Researcher: The target is the CRISPR type III-B/RAMP module-associated protein Cmr5: MGNLEMMINNVAFKIVKEIENMKKEEKEWKKYKNEIEKALGVLSNDGVYAYWVYCKSKEIDKIFIEKIEPLMKYTKTTLNDGSYEEYFQKLSNDINDLLFFKEILERTLILARYHAKALGDD

The starting minibinder is: MTIEELRDLFEDAIENAETEDGLLQLRRAALRIFDRLFGDDEDPDEDREEFVEFIDDAVREQRRRLAA

This is the structural model for those sequences.
Amino acid sequence: MGNLEMMINNVAFKIVKEIENMKKEEKEWKKYKNEIEKALGVLSNDGVYAYWVYCKSKEIDKIFIEKIEPLMKYTKTTLNDGSYEEYFQKLSNDINDLLFFKEILERTLILARYHAKALGDD
Amino acid sequence: MTIEELRDLFEDAIENAETEDGLLQLRRAALRIFDRLFGDDEDPDEDREEFVEFIDDAVREQRRRLAA
């Protein structure tokens, strides 16, 4: 398994782990579990900047933006001072890098969706 | 998120876009996200028309800057 493939797997597990922790604390875990599919749909159909806006709008960015930060190290754009808005704006100006990030984030969310099935519907 | 907050996020991105392809992609994304967030509202057509006009104005202004 290559370094990138390992990172994709680790990030996917981290997303699910955070949702599992919310379930144990009897918080809004089901909202976040259900958003994996919806956020993946936004990413796939509408692109990376739309994904960022969607996650912020649904207030799910703590999991779906912050926890995927390790994937950002595989792009030419640098996250400065934790400004995700700036990161995604700059990433959007490099089409090849943007499409690469879209692909690795899609793979990450697909794996997270698969693993999240173990959390149940209730 | 309010419609105004959505306008602000996309205006910021549009003002930083460096290519015509980037502008068109952002316009498409803005309209699709608007529909995802507000498409089920009681009377979305007027709000959507105002949003589209706002986005198109921002795109037109940035396109002008890129041509200068």
């Amino acid at each position: 398994m290559g370094n990138l493939e390992m990172m994709i797997n680790n990030v996917a597990f981290k997303i699910v782990k955070e949702i599992e922790n919310m379930k144990k604390e009897e918080k809004e875990w089901k909202k976040y579990k259900n958003e994996i599919e919806k956020a993946l749909g936004v990413l796939s159909n509408d692109g990376v900047y739309a994904y960022w806006v969607y996650c912020k709008s649904k207030e799910i960015d703590k999991i779906f933006i912050e926890k995927i930060e390790p994937l950002m190290k595989y792009t030419k754009t640098t996250l400065n001072d934790g400004s995700y808005e700036e990161y995604f704006q700059k990433l959007s100006n490099d089409i090849n890098d943007l499409l690469f990030f879209k692909e690795i984030l899609e793979r990450t969310l697909i794996l997270a969706r698969y693993h999240a099935k173990a959390l149940g519907d209730d | 998120m309010t419609i105004e907050e959505l306008r602000d996020l996309f205006e910021d991105a549009i003002e930083n876009a460096e290519t015509e392809d980037g502008l068109l992609q952002l316009r498409r994304a803005a309209l699709r996200i608007f529909d995802r967030l507000f498409g089920d509202d009681e009377d979305p057509d007027e709000d959507r028309e105002e949003f589209v006009e706002f986005i198109d104005d921002a795109v037109r202004e940035q396109r002008r800057r890129l041509a200068a």

Modeller: All structures and outcomes here are computer predictions, not laboratory measurements.

Researcher: What do Q25N, R28H and R36Y do in the binder's second helix?

Modeller: Predicted affinity decreases. H28 trades a hydrogen bond to the target's N45 backbone for one to D46. Y36 finds no stable partner, whereas arginine lies against target V42 and forms a salt bridge with D46. That loss may contribute. Position 25 stays marginal.

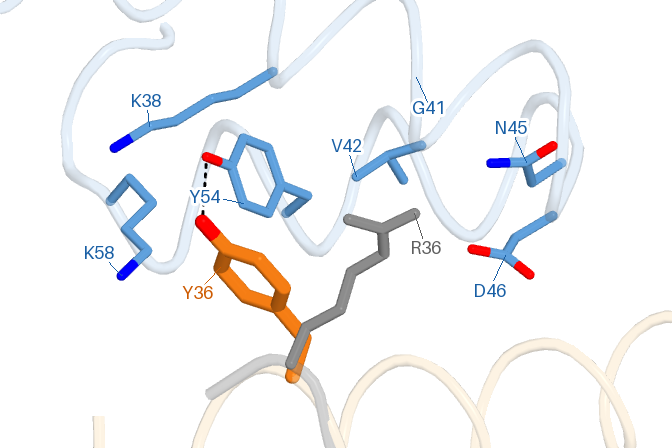
R36Y near target V42 and D46, with the old side chain gray, the new one orange and target residues blue. Each close-up shows one of several predicted models, with close polar atoms joined by dashes; the discussion ignores those that don't recur across predictions.

Researcher: Back on the starting design, what about M1Y and E18L in loops, with L37V in helix 2?

Modeller: They are expected to hurt badly. Originally M1 meets target K56 and S57, E18 meets N93, and L37 meets S57. The mutant cannot be placed reliably, so its contacts offer no explanation.

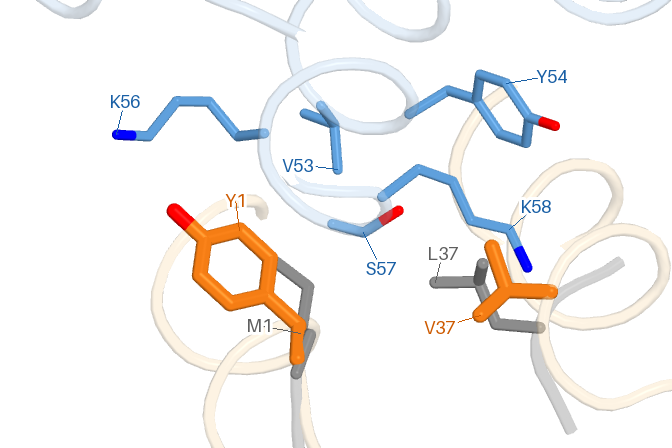
M1Y and L37V beside target K56 and S57.

Researcher: And E18D with I33Q and R36G in helix 2?

Modeller: This design is predicted to bind far worse, and its position is uncertain. Glutamine puts a polar group where isoleucine covers target A50, and glycine removes the side chain reaching V42 and D46. Either could be costly.

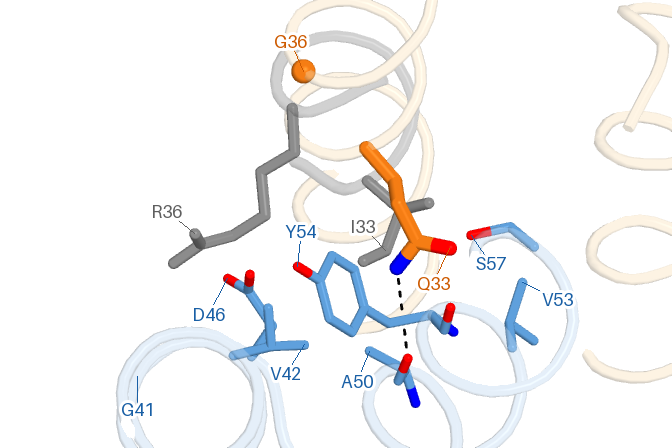
I33Q and R36G near target V42, D46 and A50.

Researcher: What about one mutation in each helix: L9I, R28H and D45E?

Modeller: Predicted affinity increases, making this the best design so far. H28 rests against target D46 instead of bonding to N45, and binder D12 gains a hydrogen bond to target Q89. Yet I9 loses leucine's backbone bond to target Y49 and its close fit with V53 and K56, while binder position 45 stays off the interface. No single mutation can take the credit.

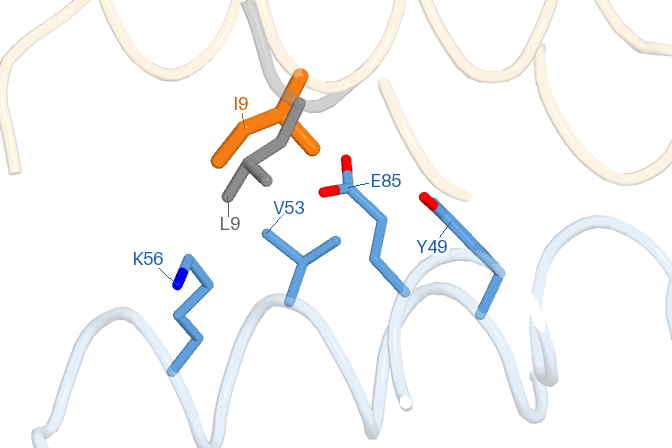
L9I among target Y49, V53, K56 and E85.

Researcher: Keeping those, what does L26F alone do in helix 2?

Modeller: It is predicted to be helpful, and it carries forward. Leucine contacts target Y49, while phenylalanine also reaches Q89 and S92. The larger, flat ring probably covers this patch more fully.

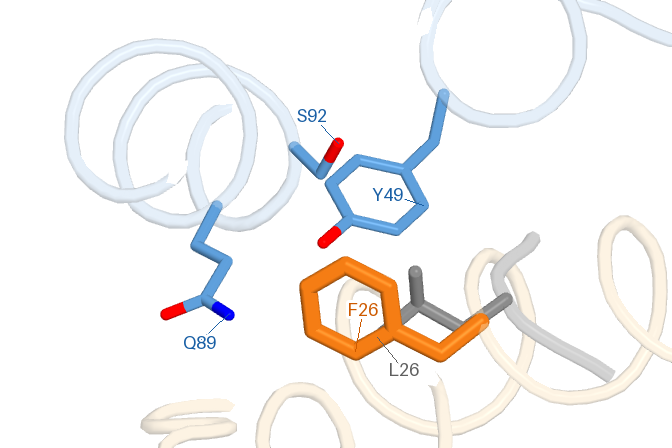
L26F beside target Y49, Q89 and S92.

Researcher: Suppose we add E18R, with A29M and R32L in helix 2?

Modeller: The predicted effect is strongly negative. R18 keeps the backbone bond to target N93, but L32 gives up the salt bridge with target D46. M29 spreads from alanine's contact with target A50 onto D46, G47 and Y49, which may mean crowding rather than a better fit.

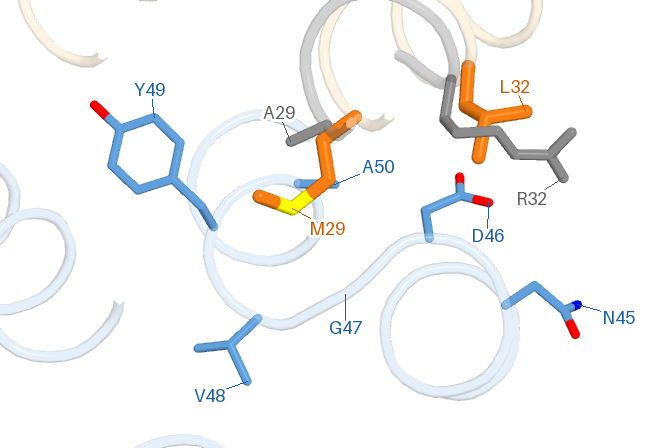
A29M and R32L near target D46, Y49 and A50.

Researcher: How about L6Y and N16Q in helix 1, with R36Y?

Modeller: Predicted affinity decreases sharply. Y6 moves closer to target V53, Q16 makes a backbone hydrogen bond to target N93, and Y36 replaces the salt bridge to target D46 with a hydrogen bond while losing Y54. These contacts do not readily explain so large a drop.

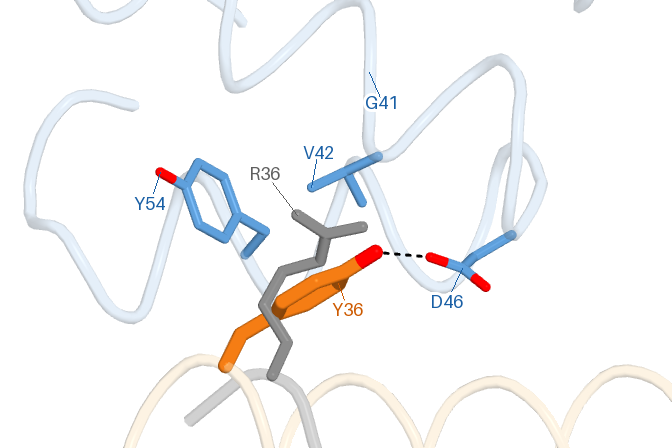
R36Y beside target V42, D46 and Y54.

Researcher: And F10A and A13E in helix 1, with A17S in the following loop?

Modeller: They are predicted to be very harmful, leaving no dependable binding arrangement. F10A removes a ring that lies on target Y49 and V53, and A13E puts a charge where a methyl group meets Y49 and Q89. Both plausibly disrupt a close fit.

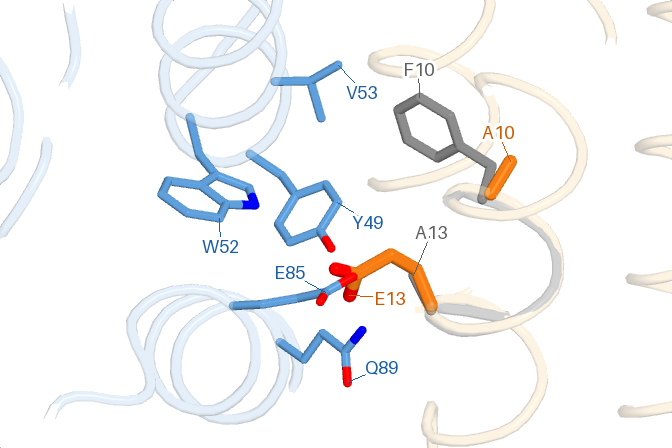
A13E and F10A, overlaid on the earlier design's pose, near target Y49, V53 and Q89.

Researcher: What happens with N16I, H28F and R36L?

Modeller: The design is predicted to bind worse. I16 settles against target Q89 and F28 against target D46, but L36 keeps only target Y54, losing V42 and the salt bridge. Binder D12 also loses its hydrogen bond. Nonpolar contact seems a poor substitute for these polar links.

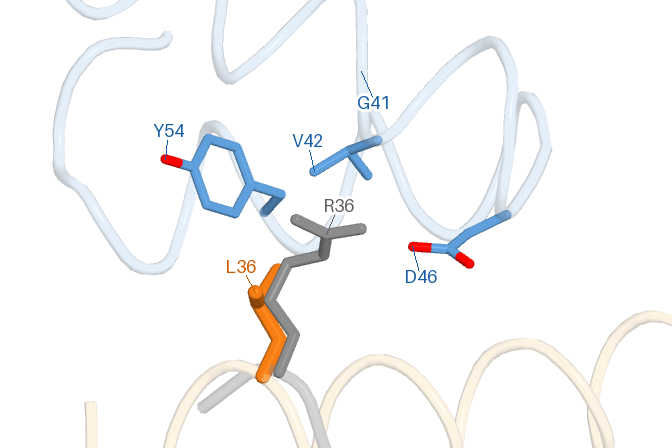
R36L near target V42, D46 and Y54.

Researcher: What about D12T, A17Y and F26Y?

Modeller: They are expected to hurt greatly, and no trustworthy placement emerges. The mutations remove the carboxylate at a position bonded to target Q89, add bulk near N93, and put a hydroxyl on the ring facing Y49. Which matters most is unclear.

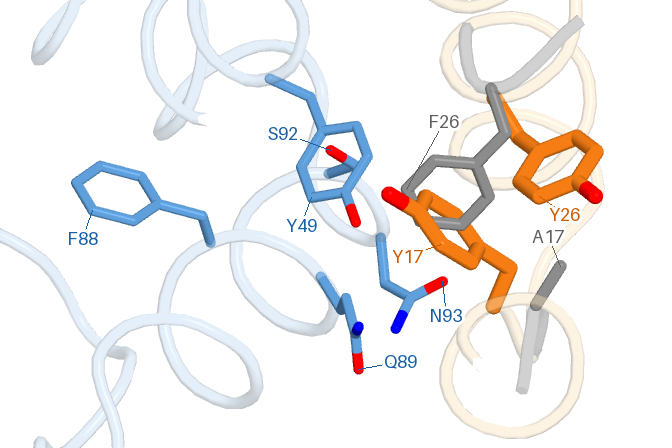
A17Y and F26Y near target Y49, Q89, S92 and N93.

Researcher: And L6G, I9L and D12K, all in helix 1?

Modeller: There is a large decrease in predicted affinity. L9 regains contact with target V53, but G6 touches nothing consistently. K12 removes a like-charge pairing with target E85, yet loses the hydrogen bond to Q89. Glycine's flexibility may also weaken the helix.

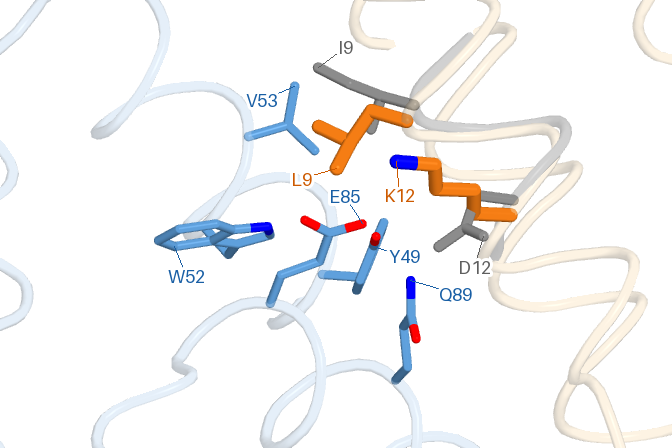
I9L and D12K beside target V53, E85 and Q89.

Researcher: How do I9E, A13S and I33M fare?

Modeller: The predicted effect is very negative, despite new polar bonds. E9 and S13 both hydrogen-bond to target Y49, and E9 forms a salt bridge with target K56. However, E9 also approaches the target's negative E85, and M33 loses target V53. Repulsion and the cost of stripping water from polar groups may outweigh the gains.

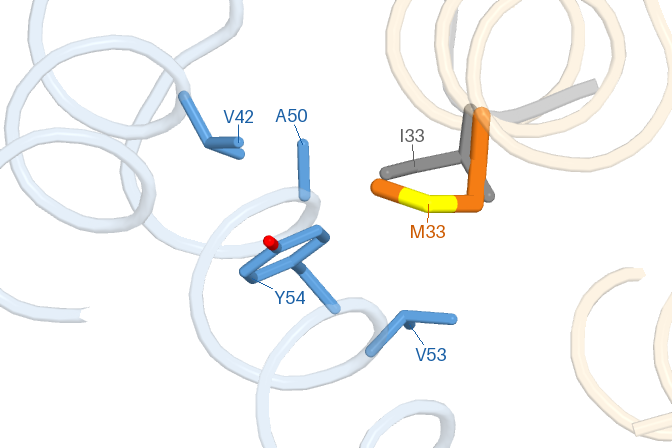
I33M among target A50, V53 and Y54.

Researcher: What about R36Y, L37V and F38H in helix 2?

Modeller: This is predicted to bind better and becomes the best design so far. Y36 keeps arginine's contacts with target V42 and Y54, and lies against D46 with a hydrogen bond replacing the salt bridge. Binder H28 also bonds to D46. V37 eases away from target S57, and position 38 remains off the interface. Since R36Y also appears in losing designs, its value may depend on the accompanying mutations.

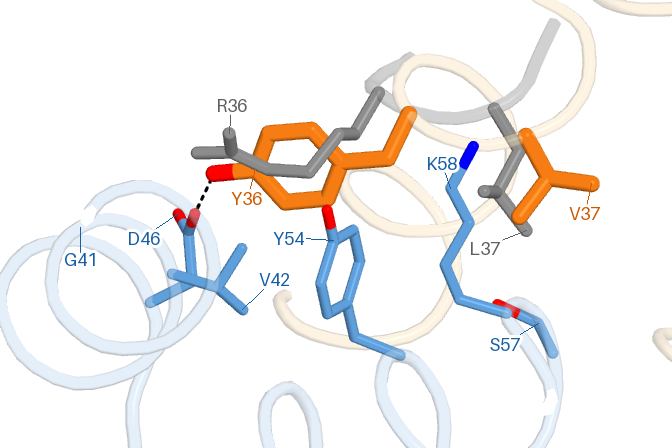
R36Y and L37V near target V42, D46, Y54 and S57.

Researcher: From there, what do T19I in the loop and G22A and I33V in helix 2 do?

Modeller: Together they are expected to help, and all carry forward. I19 and A22 turn glancing contacts with target N93 into closer ones, while V33 keeps target A50 and V53 but releases Y54. Alanine may also steady the helix better than glycine.

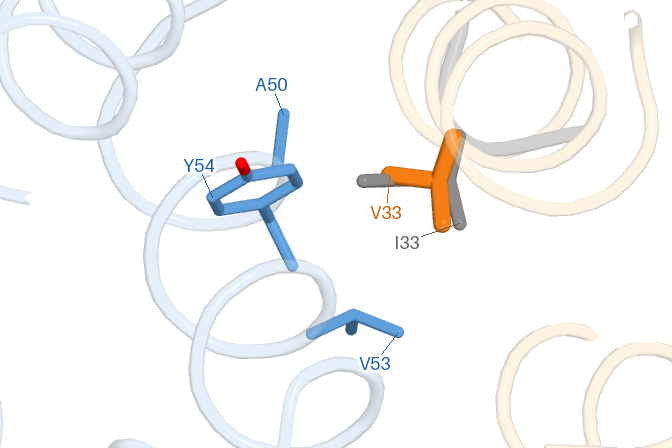
I33V beside target A50, V53 and Y54.

Researcher: And adding D12L, N16Q and E18H?

Modeller: Predicted affinity is about the same, so they are not kept. L12 loses both the bond to target Q89 and the repulsion from E85, which may cancel out. Q16 adds contact with Q89, and the backbone bonds to target N93 persist.

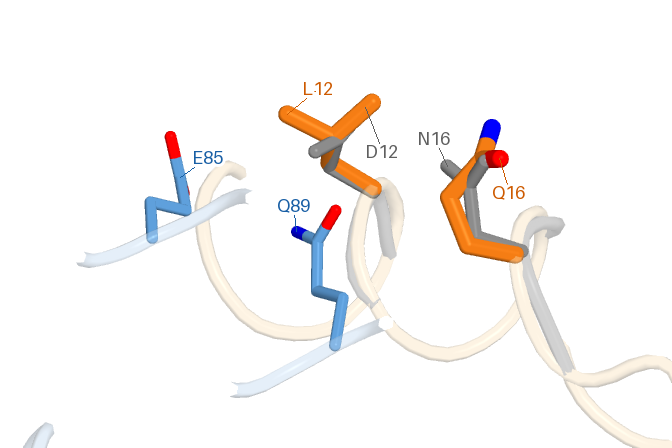
N16Q and D12L near target E85 and Q89.

Researcher: What about D21Q and F26L in helix 2, with R64E in helix 3?

Modeller: The set is predicted to be harmless but no improvement, so it is left out. Q21 gains closer contact with target I95, perhaps offsetting L26's loss of target S92. Position 64 stays out of contact.

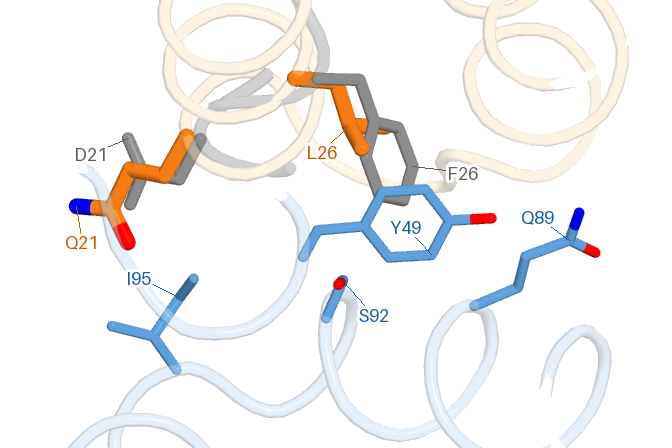
F26L and D21Q near target Y49, S92 and I95.

Researcher: What does E18Y do alone?

Modeller: The predicted effect is roughly neutral, and E18 stays. Tyrosine keeps both the contact and the backbone hydrogen bond with target N93, suggesting that the main chain matters more here than the side chain.

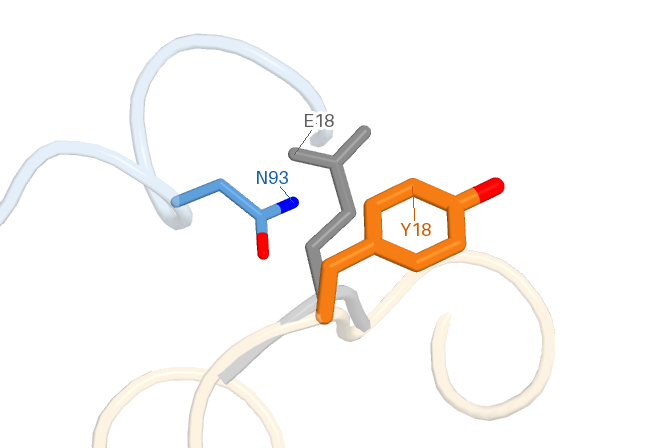
E18Y beside target N93.

Researcher: How about M1F, F10W and A13G?

Modeller: Predicted affinity decreases steeply, with no reliable placement. Larger rings replace the side chains meeting target K56, S57, Y49 and V53, and glycine removes the methyl against Y49 and Q89. A spoiled fit is plausible, but the cause is unresolved.

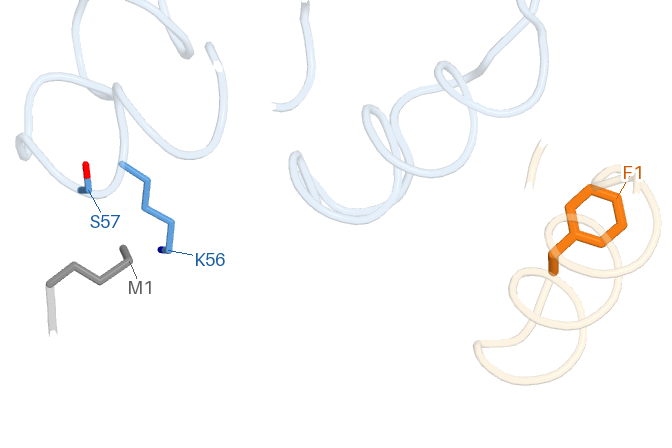
M1F, overlaid on the earlier design's pose, near target K56 and S57.

Researcher: And Q25R, F26W and V37Y?

Modeller: They are predicted to be highly harmful, and the binder's position is again uncertain. All enlarge side chains, respectively near target I95, against Y49 and S92, and beside S57, so crowding is one possibility.

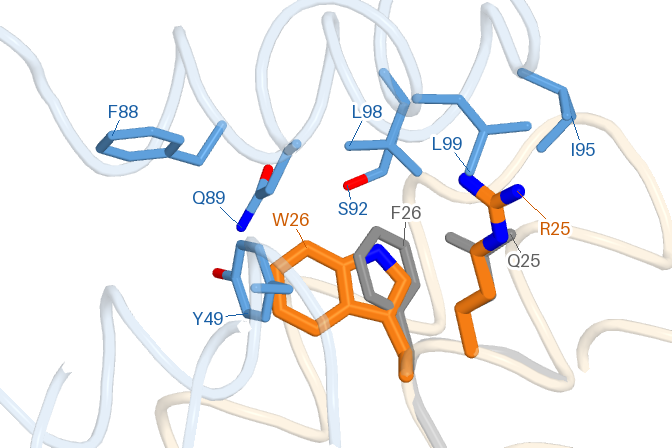
F26W and Q25R, overlaid on the earlier design's pose, near target Y49, S92 and I95.

Researcher: Which design is best overall?

Modeller: The one carrying L9I, T19I, G22A, L26F, R28H, I33V, R36Y, L37V, F38H and D45E. It has a confidently modelled interface and is predicted to bind far better than the start: MTIEELRDIFEDAIENAEIEDALLQFRHAALRVFDYVHGDDEDPEEDREEFVEFIDDAVREQRRRLAA

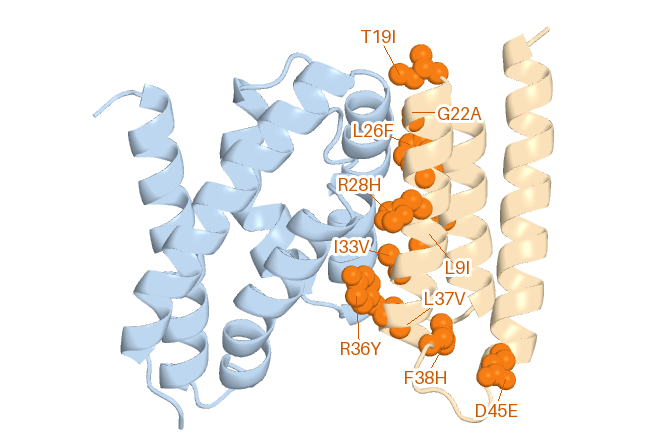
The final complex, with the target pale blue, the binder pale orange and side chains that differ from the start as orange spheres.

Researcher: What does this target want from a binder?

Modeller: The predictions favor a nonpolar face over target Y49, A50 and V53, built from binder I9, F10, F26 and V33, with small alanines at 13 and 29. Phenylalanine at 26 is the only gain isolated by a single mutation.

Around target D46, they favor polar partners: a salt bridge from binder R32 and hydrogen bonds from H28 and Y36, whose ring also covers target V42 and Y54. Target N93 takes backbone bonds from binder positions 16 and 18, which tolerate some substitution, and nonpolar contact from I19 and A22.

They disfavor designs that put polar groups into the nonpolar face, introduce glycine into helices, strip position 32 or 36 of its polar group, or enlarge F10 or F26. Those warnings come from combined mutations, so each is an inference.